# Fitting an antibody to a Moraxella single-stranded DNA-binding protein

The methionine that begins the target's chain sits right in the antibody's binding site, among strands bearing both charged and hydrophobic side chains. The target is a single-stranded DNA-binding protein from Moraxella, and the binder is an antibody Fv. All structures and binding effects here are model predictions, and experiments might show something different.

Target sequence: MKMLVESINRVKRSGKSKNGNDYTIDVTEVVVKVPYDNADGFGSKFITYPYGKSDNFEKLQTLRGKLPIELDIELGSELNQYSQPVTVVNDIKLPTVKTA

Starting binder: VH: EVQLQESGPSLVKPSQTLSLTCSVTGDSVTSHAWSWIRKFPGNKLEYMGYIFFSGSTNYHPSLKSRISITRDTSKNQHYLQLSSVTTEDTATYYCANTDYGYWGEGTLVTVSA VL: DIVLTQSPATLSVTPGDSVSLSCRASQSVIILVHWYQQKSHESPRLLIKYASTLHSGIPSRFSGSGSGTDFTLSINSVETEDFGMYFCQQFSLLPLTFGGGTKLEIK

The two are predicted to dock like this:
């Protein structure tokens, strides 16, 4: 998928819910911007896709100072804890400006 | 200018493997995701699957046991194989990159005894 | 799977008429919908990206609107070259799916 990447976020945190259950968030977020302009509204919508764990943030550091940029994104499907399918990023084709 | 062209047999017998080739010119087979889409009699379209720039694949779940999409970077081609075909696999087969609006001409494949 | 229901199945019009084609998703696809045209003996042609963005080279008489589950392709003043099949396609959730199509034909 060819998508306009707006931002990359690293999120890693843990704690307890009010019910005392442990939770962990460990994700790299890829935020995509899509244009939206019609009779009922206009501007942009933003869609956040998980891209593996927070360690994947380091793979995307070469994008600093280059966003927003249009990139080819490999989308995938995973199940959440409720057995519902969700769309994720499996891979991103990074710009190849420095290597042969 | 990017051009896609499908090639392969137009007639396949039931239970055999359907094999098609997509030849890409004007761009590299490793630059984008390349997909296979088929159009059934009655004008229904099905997104069969794709091969990503990384070489990873994603398949329609209903086809996952029978489908294989591969590529040969030296020939700048990607391939569809669909095993154990039945008459319900009769369709026009397209190779495409739909995000860029690139489509091959399509090839009709008939599955008949 | 996300089901896209297109209506009407067939639309008969005279050149110069303005028309709207409907695509309804079984669950929200946000604005992650493309529209395609396919004329007889031709490959599909991308018309609209992301529900409302006109693809390069497509005439301005084509437009798209909608978000969530309800999408519309509009053709302002139909021309003779516009007759053929029209499909919506979603890419919000895998597997990617197409609508059943609307046939636009001459009255």
């Amino acid at each position: 998928m060819k998508m306009l990447v707006e931002s990359i976020n690293r999120v890693k945190r843990s704690g307890k819910s009010k019910n005392g259950n442990d939770y962990t968030i460990d994700v790299t977020e890829v935020v995509v911007k899509v244009p939206y302009d019609n009779a009922d509204g206009f501007g942009s919508k933003f869609i956040t896709y998980p891209y593996g764990k927070s360690d994947n943030f380091e793979k995307l550091q070469t994008l600093r100072g280059k966003l927003p940029i249009e990139l080819d994104i490999e989308l995938g499907s995973e199940l959440n804890q409720y057995s519902q399918p969700v769309t994720v990023v499996n891979d991103i084709k990074l710009p190849t400006v420095k290597t042969a | 200018e990017v051009q896609l062209q499908e090639s392969g047999p137009s007639l396949v017998k039931p239970s055999q493997t359907l094999s098609l080739t997509c030849s890409v010119t004007g761009d590299s087979v490793t630059s984008h995701a390349w997909s296979w889409i088929r159009k059934f009699p009655g004008n229904k379209l099905e997104y069969m699957g794709y091969i990503f720039f990384s070489g990873s694949t994603n398949y329609h779940p209903s086809l996952k046991s029978r489908i294989s999409i591969t590529r040969d970077t030296s020939k700048n081609q990607h391939y569809l194989q669909l095993s154990s075909v039945t008459t319900e696999d009769t369709a026009t087969y397209y190779c495409a990159n739909t995000d860029y609006g690139y489509w091959g001409e399509g090839t009709l494949v008939t599955v008949s005894a | 799977d996300i089901v896209l229901t297109q209506s009407p199945a067939t639309l008969s019009v005279t050149p110069g008429d303005s028309v709207s084609l409907s695509c309804r998703a079984s669950q929200s696809v946000i604005i992650l919908v493309h529209w395609y045209q396919q004329k007889s003996h031709e490959s599909p042609r991308l018309l609209i990206k992301y529900a409302s963005t006109l693809h390069s080279g497509i005439p301005s008489r084509f437009s798209g609107s909608g978000s969530g589950t309800d999408f519309t392709l509009s053709i302002n003043s139909v021309e003779t070259e516009d007759f053929g099949m029209y499909f919506c396609q979603q890419f919000s959730l895998l597997p990617l799916t197409f609508g059943g199509g609307t046939k636009l034909e001459i009255k």

HC and LC mark the binder's heavy and light chains, each numbered sequentially. Every mutant is built on the running best and compared with it.

## 1. What do HC S31M/S56P and LC L32D do?

Prediction: Binding is greatly impaired, and no reliable pose emerges. LC L32 rested against target I47, while the serines only grazed the target. A charge beside I47 may be costly, but the mutations cannot be separated. The starting design stays.

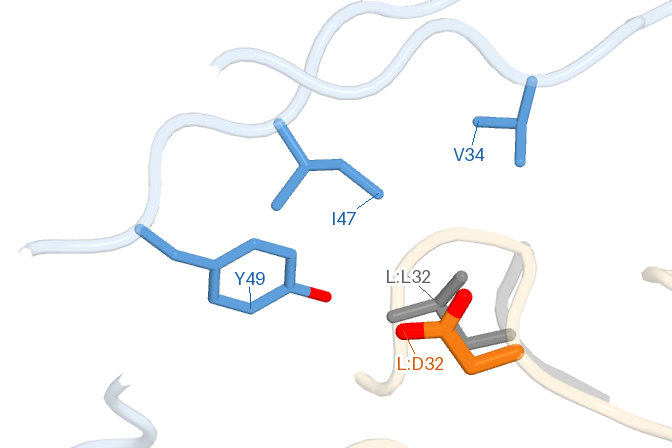
LC L32D overlaid on the earlier pose near target V34, I47 and Y49, with the old side chain gray, the new one orange and the target blue. Dashes in these pictures mark polar contacts in a single prediction; a bond that most other predictions lack is treated as absent in the text.

## 2. How do HC D99H and LC L93K fare?

Prediction: The pair is strongly deleterious and is dropped. HC D99 touched target M1 and hydrogen-bonded to the target's K2 backbone, while LC L93 lay against target P85. Without a trustworthy pose, the cause remains unclear.

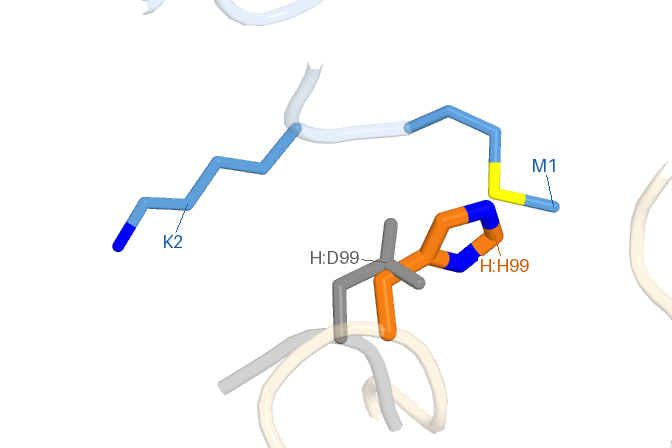
HC D99H overlaid on the earlier pose beside target M1 and K2.

## 3. What follows from HC Y100D and LC T53V?

Prediction: The mutant is predicted to bind more tightly and becomes the running best. HC D100 trades the tyrosine's hydrogen bond to target D72 for a salt bridge with target K2. LC V53 packs against target P35, which threonine hardly reached. Either match could help, outweighing a lost bond from HC H32 to target D72.

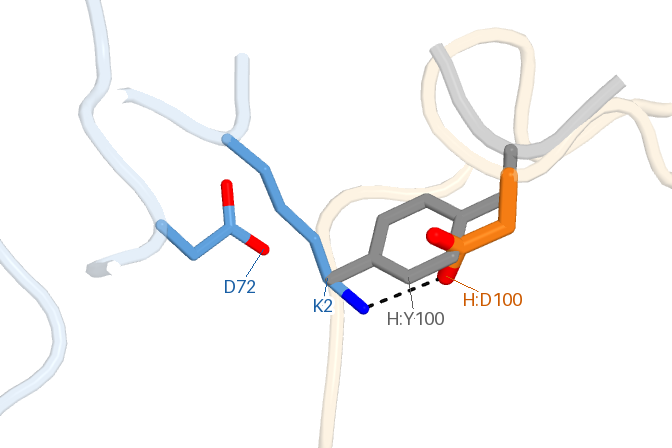
HC Y100D with target K2 and D72.

## 4. What about HC F53W and LC S52D?

Prediction: The modelled interface deteriorates, so neither is kept. HC W53 extends the phenylalanine's contact with target I92 and K93 to D72 and D91. LC D52 reaches target Y36 and hydrogen-bonds to N38, while LC I31 loses that tyrosine. These mostly added contacts do not explain the setback.

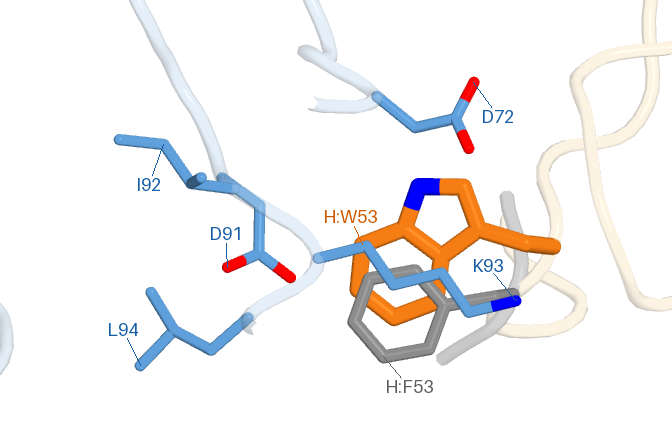
HC F53W among target D72, D91, I92, K93 and L94.

## 5. What does HC S31D do?

Prediction: This single mutation is predicted to improve binding and is carried forward. Serine only brushed target D72 and K93 from CDR-H1; aspartate forms a salt bridge with K93. HC H32 also regains hydrogen bonding to target D72. These gains apparently outweigh having the new acid near that residue's negative charge.

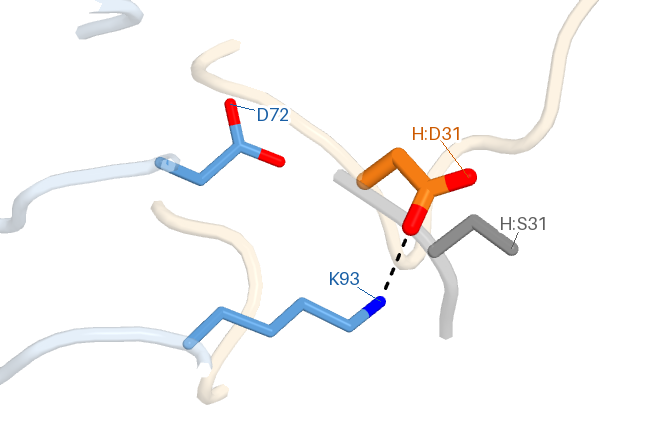
HC S31D beside target D72 and K93.

## 6. How does HC V29I fare?

Prediction: It is neutral and is not adopted. Neither side chain makes steady contact with the target, so the extra carbon probably has little to offer.

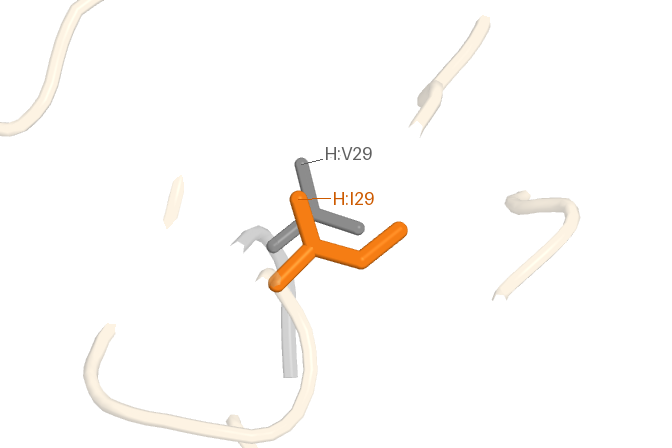
HC V29I, with no target residue near enough to draw.

## 7. What happens with LC F91Y?

Prediction: The mutant comes out level, leaving the running best in place. Phenylalanine in CDR-L3 leans on target M1, whereas tyrosine has no steady partner. That contact appears dispensable.

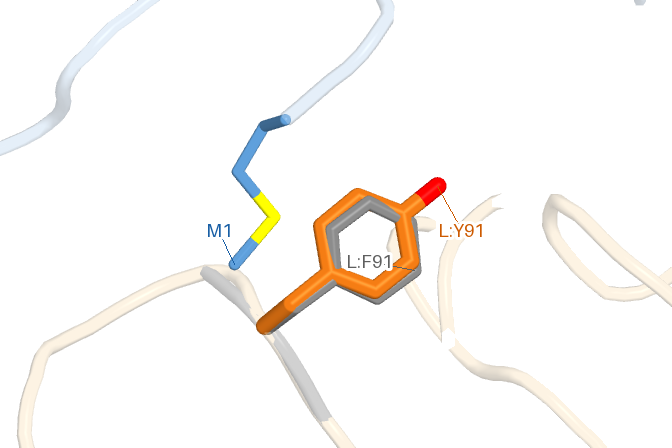
LC F91Y near target M1.

## 8. What do LC Y50I/S52T do?

Prediction: The mutant is predicted to bind more weakly and is discarded. LC Y50 covered target V34 and P35, but isoleucine reaches only V34. LC T52 loses serine's hydrogen bond to the target's D37 backbone. A poorer CDR-L2 fit is plausible, though contacts shift elsewhere too.

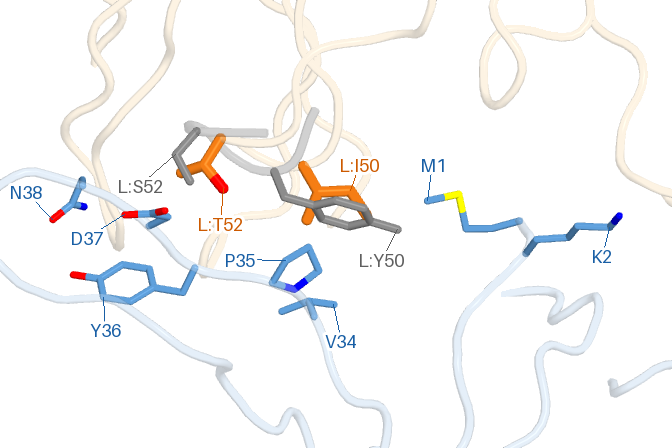
LC Y50I/S52T with target M1, K2 and V34 through N38.

## 9. What about HC F53L and LC Y50K?

Prediction: The pair comes out far behind and is dropped. HC F53 spanned target D72 to E74 and D91 to K93; leucine retains only D72 and K93. LC K50 exchanges packing on target V34 and P35 for a bond to the K2 backbone. HC T30 and D31 also lose their bonds to target K93. Either missing ring could be responsible.

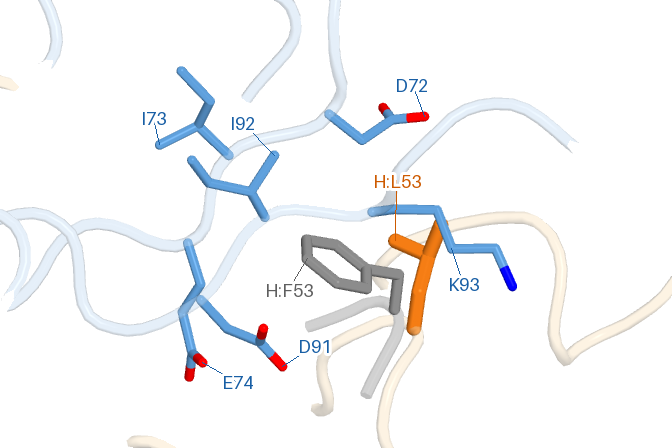
HC F53L among target D72 to E74 and D91 to K93.

## 10. How does LC F91H compare?

Prediction: The modelled interface is about as good, and the running best stands. Histidine keeps the contact with target M1, which HC Y50 now touches too. Like tyrosine, it suggests this position tolerates polar rings.

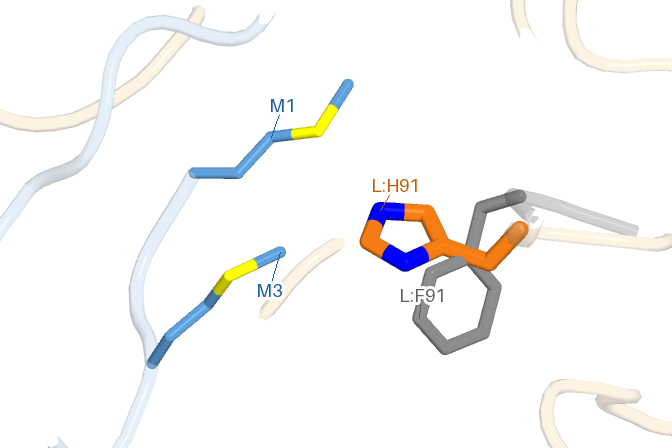
LC F91H near target M1 and M3.

## 11. What follows from HC D99I and LC L93V/L96M?

Prediction: The combination is neutral and is not kept. HC I99 stays against target M1 but cannot make aspartate's side-chain hydrogen bonds, and the link to the K2 backbone goes. LC V93 withdraws from target P85 and V86, and LC M96 loosens contact with target M1. Gains and losses may be cancelling.

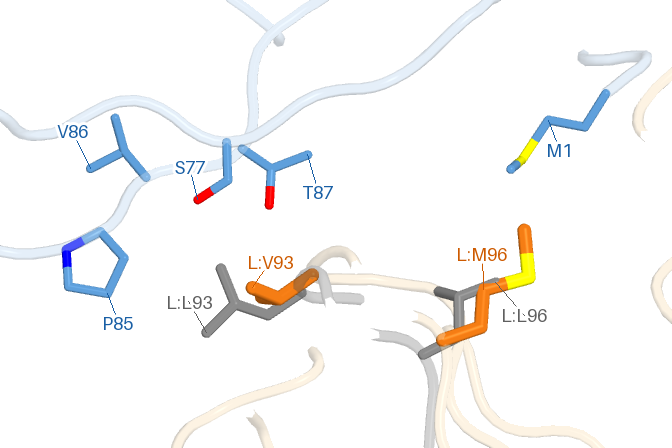
LC L93V/L96M with target M1, S77, P85, V86 and T87.

## 12. What does LC I30Q do?

Prediction: Binding is predicted to change little, so isoleucine stays. Both side chains lie against target I47, suggesting that glutamine's carbon stem serves about as well.

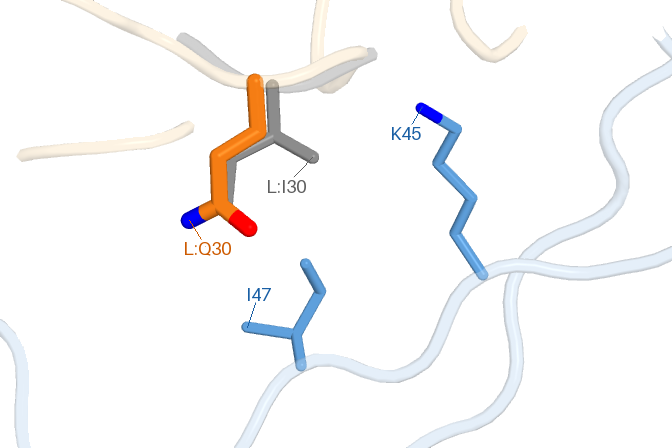
LC I30Q beside target K45 and I47.

## 13. How do HC H32N/S54N and LC S52G fare?

Prediction: The mutant comes out ahead and becomes the running best. HC N54 keeps serine's hydrogen bond to target E74 and adds one to D91, a natural role for an amide. HC N32 keeps its backbone bond to target D72 but loses the side-chain one. LC G52 gives up the bond to target D37, and HC D100 loses its salt bridge. HC N54 may drive the gain, but was not tested alone.

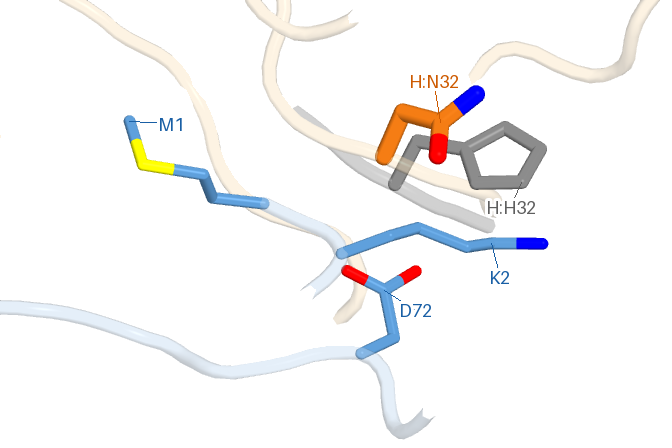
HC H32N with target M1, K2 and D72.

## 14. What happens with LC V53S/S92R?

Prediction: Binding is severely impaired, with no dependable pose, and both are rejected. LC V53 packed against target P35, and the LC S92 backbone bonded to target T87. Serine offers less hydrophobic surface, and arginine may crowd its site, but both explanations are guesses.

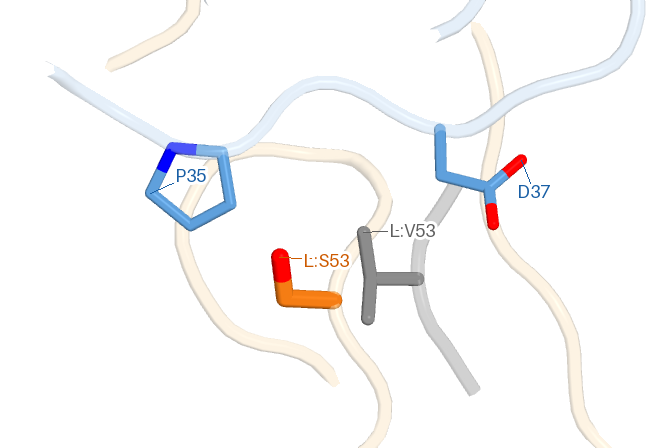
LC V53S near target P35 and D37.

## 15. What do HC A33I/D99L do?

Prediction: The pair is predicted to be beneficial and is carried forward. Both positions already touched target M1 and now offer it larger hydrophobic side chains, although HC L99 loses aspartate's contacts with target K2. Better burial of the methionine is a likely reason, with neither mutation isolated.

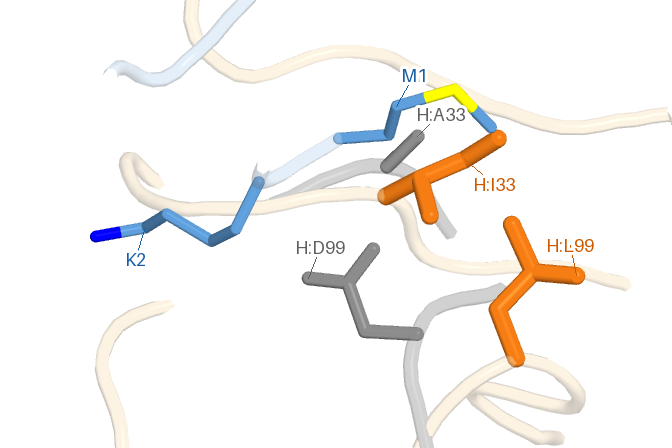
HC A33I/D99L with target M1 and K2.

## 16. What about HC F53H and LC L32F?

Prediction: The modelled interface deteriorates sharply, so the running best stays. Of phenylalanine's broad patch, HC H53 keeps only target K93, and HC N54 loses its bond to target E74. LC F32 adds target M3 and V34 to leucine's I47 contact. The shrunken CDR-H2 footprint looks the likelier culprit.

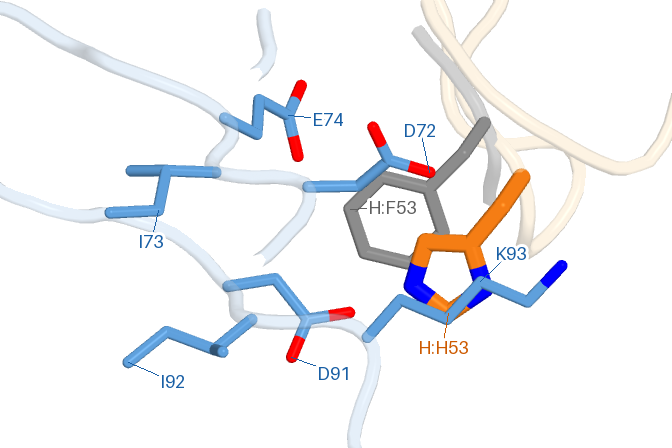
HC F53H among target D72 to E74 and D91 to K93.

## 17. How do HC F53S and LC Y50L compare?

Prediction: The mutant is predicted to bind much more weakly and is set aside. HC S53 replaces the ring's packing with a hydrogen bond to target D72, and HC N54 again lets go of target E74. LC L50 still covers target V34 and P35, pointing suspicion toward the lost phenylalanine.

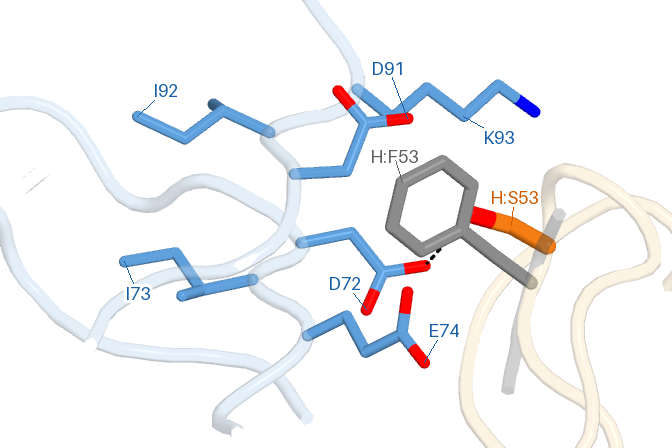
HC F53S among target D72 to E74 and D91 to K93.

## What does this target want?

The overall best is mutant 15, carrying HC S31D/H32N/A33I/S54N/D99L/Y100D and LC S52G/T53V. It is predicted to bind far more tightly than the start, with a confidently modelled interface.

Final binder: VH: EVQLQESGPSLVKPSQTLSLTCSVTGDSVTDNIWSWIRKFPGNKLEYMGYIFFNGSTNYHPSLKSRISITRDTSKNQHYLQLSSVTTEDTATYYCANTLDGYWGEGTLVTVSA VL: DIVLTQSPATLSVTPGDSVSLSCRASQSVIILVHWYQQKSHESPRLLIKYAGVLHSGIPSRFSGSGSGTDFTLSINSVETEDFGMYFCQQFSLLPLTFGGGTKLEIK

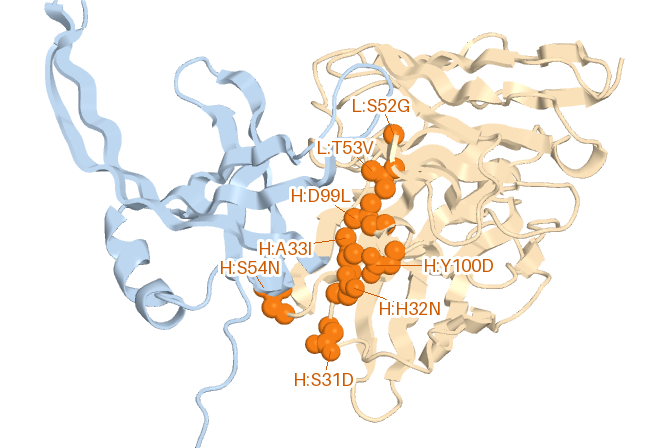
The final complex, with the target pale blue, the binder pale orange and the changed side chains as orange spheres.

On the heavy chain, the predictions favor phenylalanine at 53, lying across target D72 to E74 and D91 to K93, with polar partners around it. Aspartate at HC 31, paired with target K93, is the only gain traced to a single mutation. Asparagine at HC 54 for target E74 and D91, and hydrophobic residues at HC 33 and 99 for target M1, have support only in combination.

On the light chain, they favor hydrophobic cover: Y50 and V53 over target V34 and P35, and I31 and L32 toward target V34 and I47. LC 30 and 91 tolerate some polarity.

The predictions argue against replacing HC F53 or LC Y50, and for caution with new charges at LC 32, 52, 92 and 93. Every such mutant fell behind, although each carried another mutation that could share the blame.